Mutating an antibody Fv against an archaeal PIN domain protein

The starting design is an antibody Fv with a heavy chain (HC) and a light chain (LC): VH: QVQLKESGPGLVAPSQSLSITCTVSGFSLTSSAVHWVRQPPGKGLEWLGVIWKNGETAYNSALMSRVSISKDNSKSQVFLKMKSLQTDDTAMYYCARSTRKNIYTNSQEWYWGQGTSVTVSS VL: QAVVTQESALTTSPGETVTLTCRSSTGAVTTRNLANWVQEKPDHLFTGLIGGTTYRIPGVPARFSGSLIGDKAALTITGAQTEDEAIYFCALRYGLAIVFGGGTKLTVL

Its target is a PIN domain-containing protein from Archaea: MIVIDASAIAKYILKEEGWEHLEQYLAMGPVSVDHALLEVTNAVWKHFVLYEWVDKEIAEKMFRAIDLLPNVIPFERFQGYLKEAREIAVECRISVYDSLYISQARKYGTLLTSDKKQGKIAEGLGINVIFI

The predicted pose of the binder on its target:
Amino acid sequence: MIVIDASAIAKYILKEEGWEHLEQYLAMGPVSVDHALLEVTNAVWKHFVLYEWVDKEIAEKMFRAIDLLPNVIPFERFQGYLKEAREIAVECRISVYDSLYISQARKYGTLLTSDKKQGKIAEGLGINVIFI
Amino acid sequence: QVQLKESGPGLVAPSQSLSITCTVSGFSLTSSAVHWVRQPPGKGLEWLGVIWKNGETAYNSALMSRVSISKDNSKSQVFLKMKSLQTDDTAMYYCARSTRKNIYTNSQEWYWGQGTSVTVSS
Amino acid sequence: QAVVTQESALTTSPGETVTLTCRSSTGAVTTRNLANWVQEKPDHLFTGLIGGTTYRIPGVPARFSGSLIGDKAALTITGAQTEDEAIYFCALRYGLAIVFGGGTKLTVL
Repeated sequence: MIVIDASAIAKYILKEEGWEHLEQYLAMGPVSVDHALLEVTNAVWKHFVLYEWVDKEIAEKMFRAIDLLPNVIPFERFQGYLKEAREIAVECRISVYDSLYISQARKYGTLLTSDKKQGKIAEGLGINVIFI
Repeated sequence: QVQLKESGPGLVAPSQSLSITCTVSGFSLTSSAVHWVRQPPGKGLEWLGVIWKNGETAYNSALMSRVSISKDNSKSQVFLKMKSLQTDDTAMYYCARSTRKNIYTNSQEWYWGQGTSVTVSS
Repeated sequence: QAVVTQESALTTSPGETVTLTCRSSTGAVTTRNLANWVQEKPDHLFTGLIGGTTYRIPGVPARFSGSLIGDKAALTITGAQTEDEAIYFCALRYGLAIVFGGGTKLTVL
């Protein structure tokens, strides 16, 4: 089973270059942690409010798309991964947020990410990584 | 009367660092993004990076190991720092303000500084 | 890695309509690319013309318009004037980055 992290979900929602390649992996039924919904919502907020690169209509479409993500991606509660995530975060000197996805990917075997640094750390921990 | 004015060293030796200051007026750095762009002699424009109103930055991936952008909102100044200069870093350097006209459109307004010349030579 | 391509030079006459184009190496230009057009005049005087594909920046003459034509962004000058002789750059957004085209030298004879 594939774990999809917030970076890959954000790439899909924001329609970043190459976002179309994520459609095949979304069809495979990936899982994530619920914290991803907060991270992706904040990324849309940045594009609308901070960067000023999307208008209100587009931002609202993106927020609605995020509201529909649980119909396609099972989101597990982050609390189930928190103990291992903080051990990973301390050992690897990365954020606890990023470590949630690595902890989940240890359980399920594969991490799907668009973050090269995240993916390299996961590979170093013996996790199979799909870079998108 | 939006204005941006770049001030830099003019001449820099190879391997040294560059610092350029963009002094702005007619708008607040807390309300607009400022970009850095350069134009080598006889060539086109190259985007270097941006600092957004909250202080977050993004950089041209080809240059990001050498480029740093910061600002001082209270002094209305934006700073470009660039290390390990080579002769092909010789260029006119510009700062430019970008802002969205309103939240209902993707309308963008861009206002450019006059530029400052930087020559990298021994 | 994206490359933005413009005509290297175009010639027009006063009163004529001329269209400059801006192509992306990654595919069709869309409104997500937020095409910007900037005019360079001597000596290194840069003036923003069009932002966000179609928006004419305040103070820019009404003869300048921006659009998407086919898979490209376009700058159209309707009724070109001799003072429009300049170099015109387009810029396209890719994620958090901006990439400039090589510029089009417009001659008005």

All structures and outcomes here are computed predictions, not measurements. Numbering runs sequentially along each chain, without an antibody numbering scheme.

The Fv sits mainly on target residues Lys46 to Lys56, a helix and the loop that follows it. CDR-H2 surrounds target Leu50, CDR-H3 reaches target Phe48 and the loop backbone, and CDR-L1 and CDR-L3 meet at target Trp53. Each mutant is made from, and compared with, the best design so far, called the template.

What does HC A33S do in CDR-H1? It is predicted to be beneficial and joins the template. Alanine has no stable target contact, while serine, which adds a hydroxyl, grazes target Leu50. Elsewhere, LC Thr26 gains a hydrogen bond to target Glu17. These small changes do not clearly explain the gain.

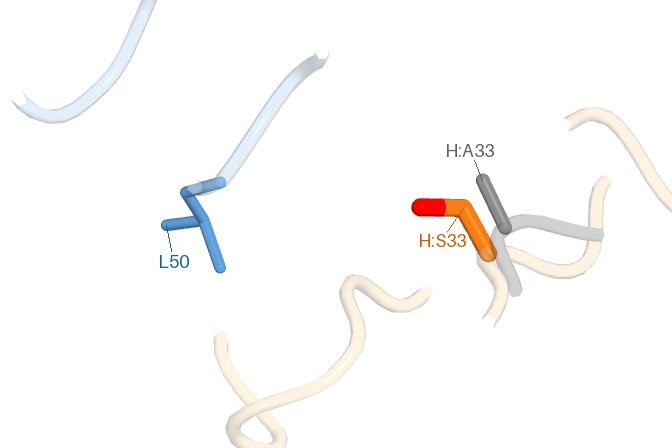
HC A33S beside target Leu50, with the old side chain gray, the new one orange and the target blue. The close-ups each come from a single predicted structure, whose polar contacts are dashed; the text goes by what most predictions agree on, which may be fewer bonds.

How does HC K53F in CDR-H2 fare? It ranks lower, so the template stands. Lysine lies against target Leu50, hydrogen bonds to the backbone of target Val49 and forms a salt bridge with target Glu52. Phenylalanine touches both hydrophobic residues but can make neither polar interaction, and packing apparently does not compensate.

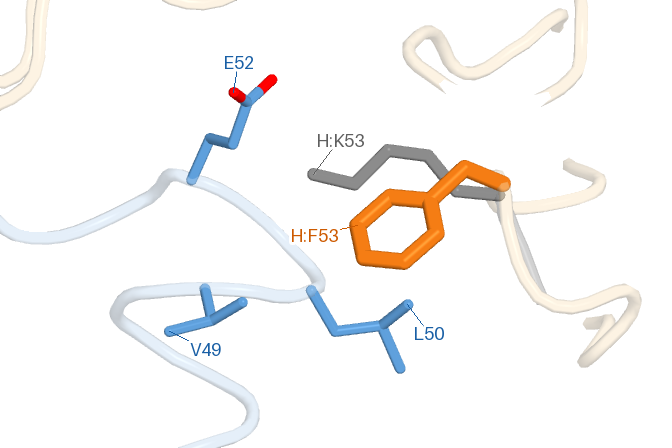
HC K53F with target Val49, Leu50 and Glu52.

What follows from HC R100Q in CDR-H3? Computed binding drops sharply, and the mutant is discarded. Arginine hydrogen bonds to the backbones of target Phe48 and Val54 and rests against target Phe48 and Glu52. It also holds that glutamate through a salt bridge and its own backbone. Glutamine cannot be placed reliably. Being shorter and uncharged, it probably cannot span this network.

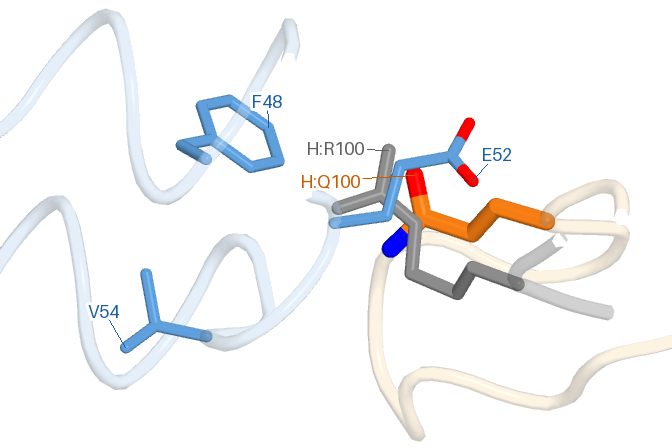
HC R100Q with target Phe48, Glu52 and Val54.

Where does HC N106R, also in CDR-H3, rank? It comes out about level with the template and is not kept. Asparagine only skims target Trp53, Val54 and Asp55. Arginine hydrogen bonds to the backbone of target Trp53 and lies against target Asp55 and Ile58. The cost of immobilizing a long side chain may cancel these gains.

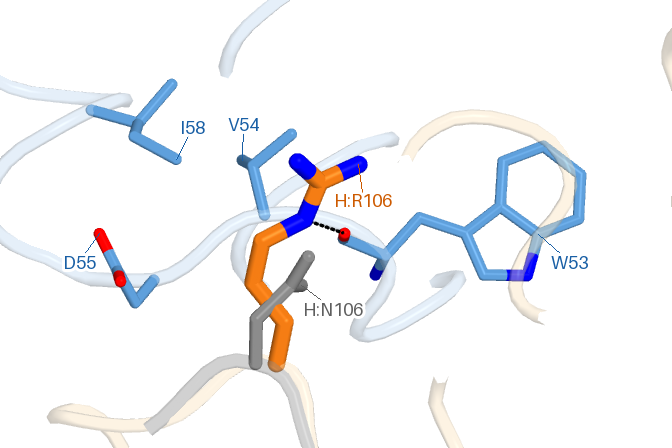
HC N106R with target Trp53, Val54, Asp55 and Ile58.

What happens when HC S33T and HC R100G come together? The pair is predicted to be strongly deleterious and is dropped. Neither new residue has a dependable modelled position, so the serine's light touch on target Leu50 and the arginine's network have no clear replacement. Given R100Q, losing arginine is the likely cause, although S33T is not tested alone.

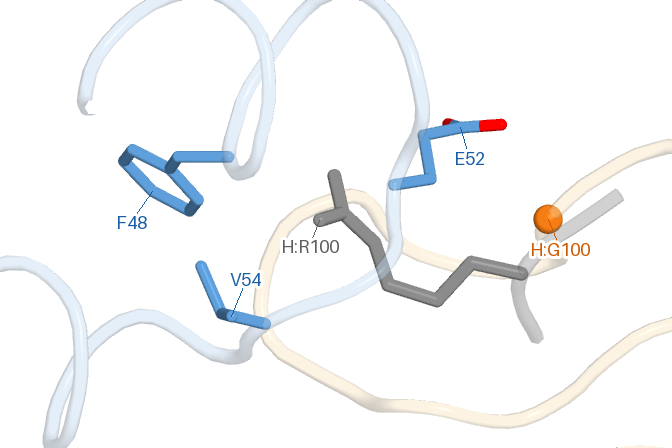
HC R100G with target Phe48, Glu52 and Val54.

How does the interface respond to HC N54V in CDR-H2? It deteriorates in the model, and asparagine stays. Both side chains sit against target Leu50. HC Glu56 gains packing and a hydrogen bond with target Tyr51, but HC Trp52 leaves target Leu50 and LC Thr26 loses its bond to target Glu17. Branched valine may shift the loop, though the contacts leave the cause unclear.

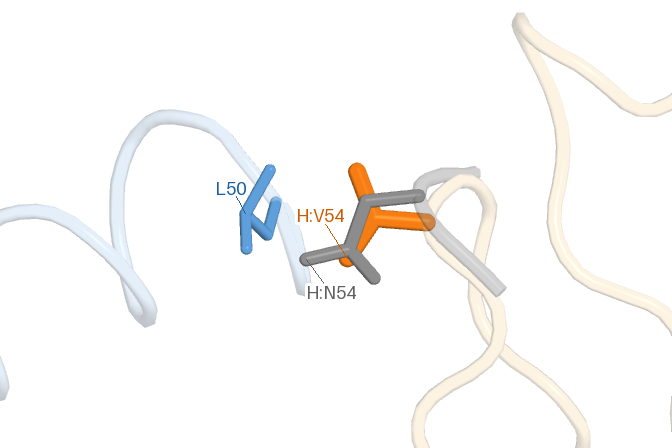
HC N54V with target Leu50.

What is the effect of HC E56Y in CDR-H2 with LC R32L in CDR-L1? This mutant is predicted to bind much more weakly and is set aside. The glutamate's salt bridge to target Lys46 gives way to glancing tyrosine contacts with target Lys46 and Leu50. Leucine keeps the arginine's contact with target Lys15 and adds target Ile58, but loses the hydrogen bond to that lysine's backbone. The bond from LC Thr26 to target Glu17 also goes. Both mutations remove polar interactions, so either could be responsible.

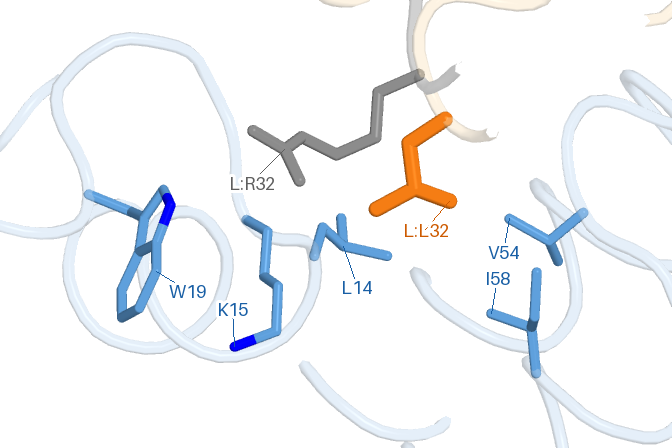
LC R32L with target Leu14, Lys15, Trp19, Val54 and Ile58.

What do HC T99V and HC Y104E do together in CDR-H3? Computed binding goes up, and both enter the template. Before and after, HC position 99 brushes target Glu52, and HC position 104 brushes target Asp55 and Lys56. New hydrogen bonds link HC Glu56 to target Tyr51, and HC Asn106 and LC Arg32 to target Trp53. Meanwhile HC Trp52 leaves target Leu50 and Trp53, and HC Arg100 loses its salt bridge. Glutamate may suit the nearby target lysine, but this mutant cannot separate the two mutations.

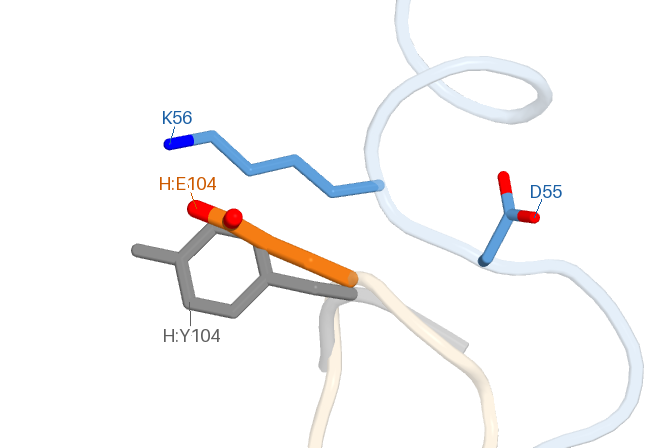
HC Y104E with target Asp55 and Lys56.

How does HC R100Y compare with the template? It ranks far lower and is rejected. Arginine still bonds to the backbones of target Phe48 and Val54, whereas the model finds no convincing placement for tyrosine. Bulk alone seems insufficient. Since the template does without the salt bridge, arginine's reach and hydrogen bond donors probably matter most.

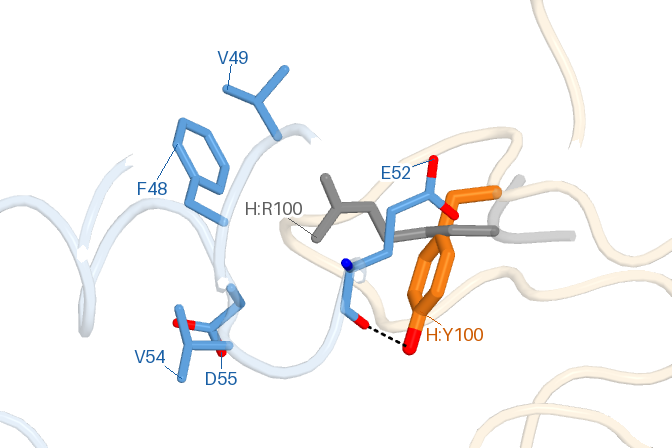
HC R100Y with target Phe48, Val49, Glu52, Val54 and Asp55.

What comes of LC G95N in CDR-L3? The modelled interface improves, and the mutation is carried forward. Glycine hardly reaches target Trp53. Asparagine settles against it and hydrogen bonds to target His47, which plausibly outweighs the loss of the bond from HC Gln108 to the backbone of target Glu52.

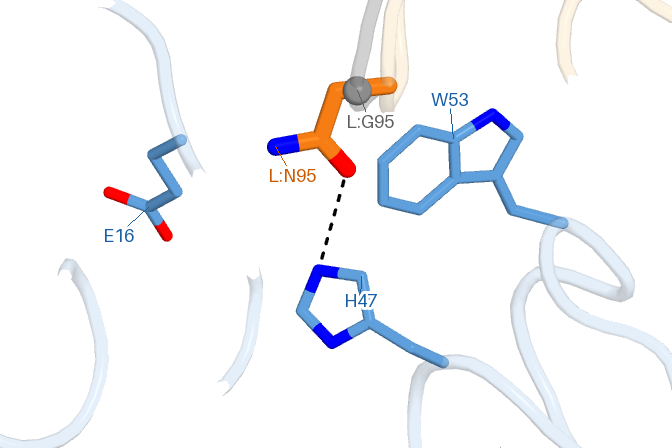
LC G95N with target Glu16, His47 and Trp53.

What does LC I98L do in the same loop? It is predicted to be neutral, leaving the template unchanged. Neither isomer makes lasting contact with the target, which probably explains the indifference.

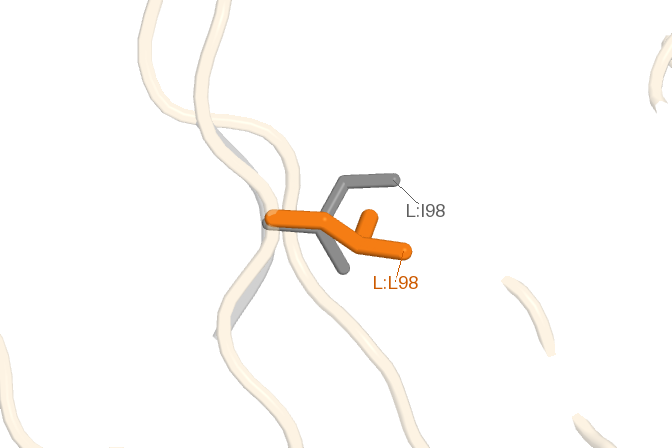
LC I98L, with no target residue near enough to be drawn.

How do LC R93V and LC L96N, both in CDR-L3, fare together? Computed binding falls steeply, and neither is kept. Valine retains the arginine's contact with target Trp53 but loses its hydrogen bond to the backbone of target Tyr51. Asparagine gives up the leucine's packing against that tyrosine and only grazes target Trp53. HC Glu56 also loses its bond to target Tyr51, and LC Arg32 releases target Trp53, although HC Trp52 and Asn106 gain contacts. A poorer grip on the two aromatic residues is a plausible cause, with each mutation's share unknown.

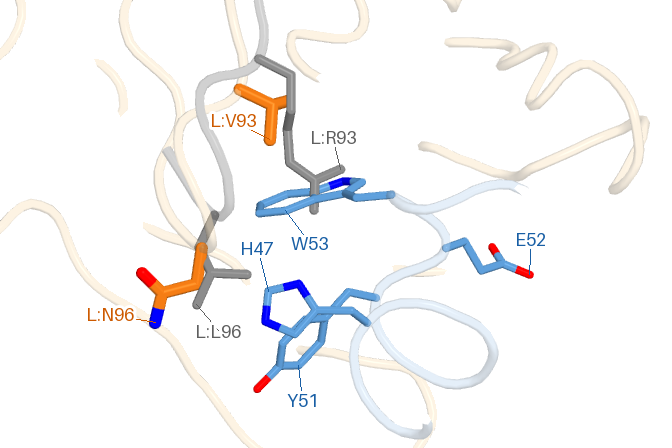
LC R93V and L96N with target His47, Tyr51, Glu52 and Trp53.

What is the result of HC Q108R in CDR-H3? It is predicted to be highly deleterious, so glutamine remains. Glutamine scarcely meets target Glu52, while arginine bonds to that residue's backbone and leans on target Trp53. HC Trp52 and Arg100 regain contacts too. However, LC Arg32 trades target Trp53 and Ile58 for target Lys15, suggesting that the new arginine disturbs a more valuable arrangement.

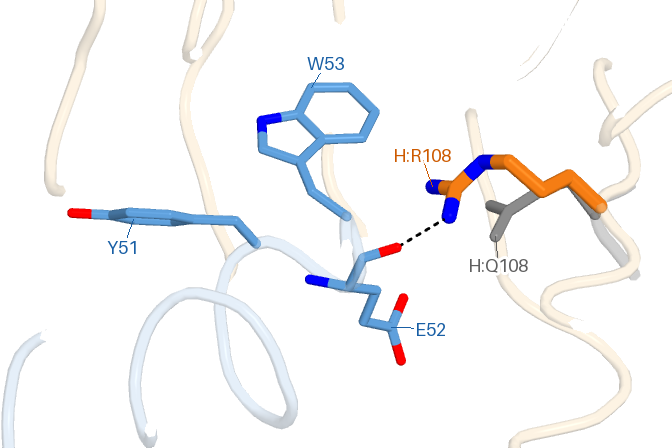
HC Q108R with target Tyr51, Glu52 and Trp53.

Where does HC V99T combined with LC I98L rank? It roughly matches the template, which is retained. Threonine, like valine, just brushes target Glu52, and LC position 98 still has no stable contact. Because I98L alone is neutral, valine appears to add little here.

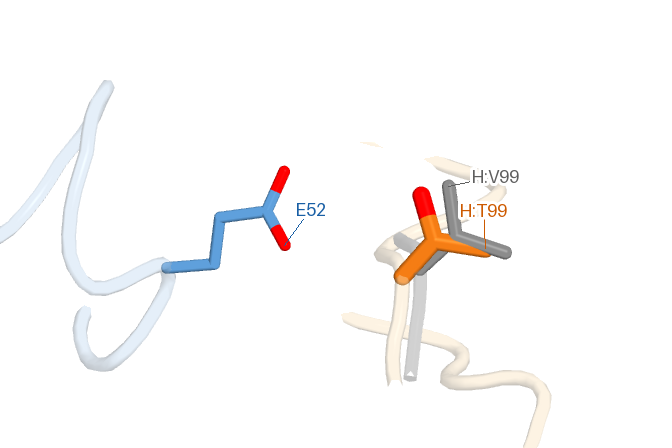
HC V99T with target Glu52.

What happens with LC L34R in CDR-L1? The modelled interface deteriorates severely, and leucine stays. Either residue lies against target Trp53, but with arginine, HC Asn106 and LC Arg32 lose their hydrogen bonds to it, and LC Asn95 loses its bond to target His47. A long, charged side chain probably crowds these neighbors.

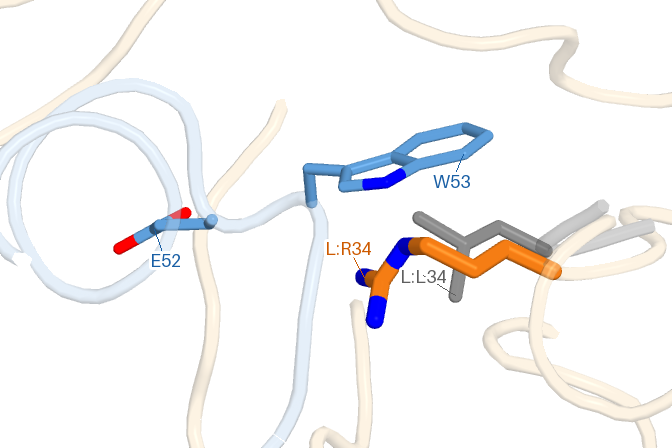
LC L34R with target Glu52 and Trp53.

What do HC V99T and HC N102S do in CDR-H3? Computed binding is essentially unchanged, and neither is adopted. HC position 99 keeps its faint contact with target Glu52, and neither residue at HC position 102 steadily engages the target. HC Ile103 gains packing against target Lys56, with no evident benefit. This neutral reversion again hints that Y104E drives the earlier paired gain, though it is never tested alone.

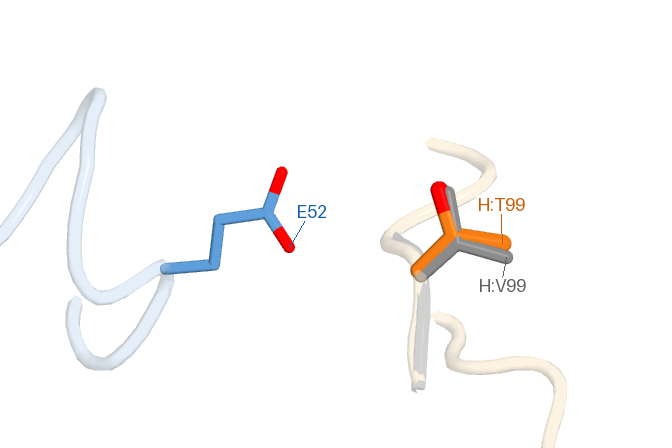
HC V99T beside target Glu52.

The best design overall carries HC A33S, T99V and Y104E with LC G95N. It ranks far higher than the start, and its interface is predicted with confidence.

Its sequence is: VH: QVQLKESGPGLVAPSQSLSITCTVSGFSLTSSSVHWVRQPPGKGLEWLGVIWKNGETAYNSALMSRVSISKDNSKSQVFLKMKSLQTDDTAMYYCARSVRKNIETNSQEWYWGQGTSVTVSS VL: QAVVTQESALTTSPGETVTLTCRSSTGAVTTRNLANWVQEKPDHLFTGLIGGTTYRIPGVPARFSGSLIGDKAALTITGAQTEDEAIYFCALRYNLAIVFGGGTKLTVL

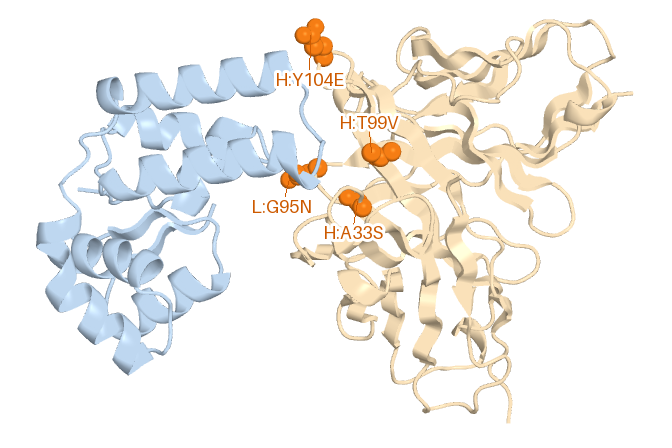
The final complex, with the target pale blue, the Fv pale orange and side chains that differ from the start as orange spheres.

For this target, the predictions favor hydrogen bond donors aimed at its exposed backbone. HC Arg100 is the clearest case, since every mutant lacking it ranks far lower. They also favor complementary charges: HC Lys53 with target Glu52 and, less certainly, HC Glu56 with target Lys46 and HC Glu104 with target Lys56. All three pairs form salt bridges in the final model.

Around target Tyr51 and Trp53, the favored arrangement combines hydrophobic packing with polar neighbors. Single mutations support LC Leu34 against the tryptophan and LC Asn95 reaching target His47, while support for LC Arg32, Arg93 and Leu96 comes from paired mutations. Small polar residues are preferred at HC positions 33 and 54, and HC positions 99, 102 and 106 and LC position 98 tolerate the substitutions tried. The predictions argue against trading polar anchors for hydrophobic bulk, and against arginine at HC position 108 or LC position 34, where it appears to disrupt the contacts around target Trp53.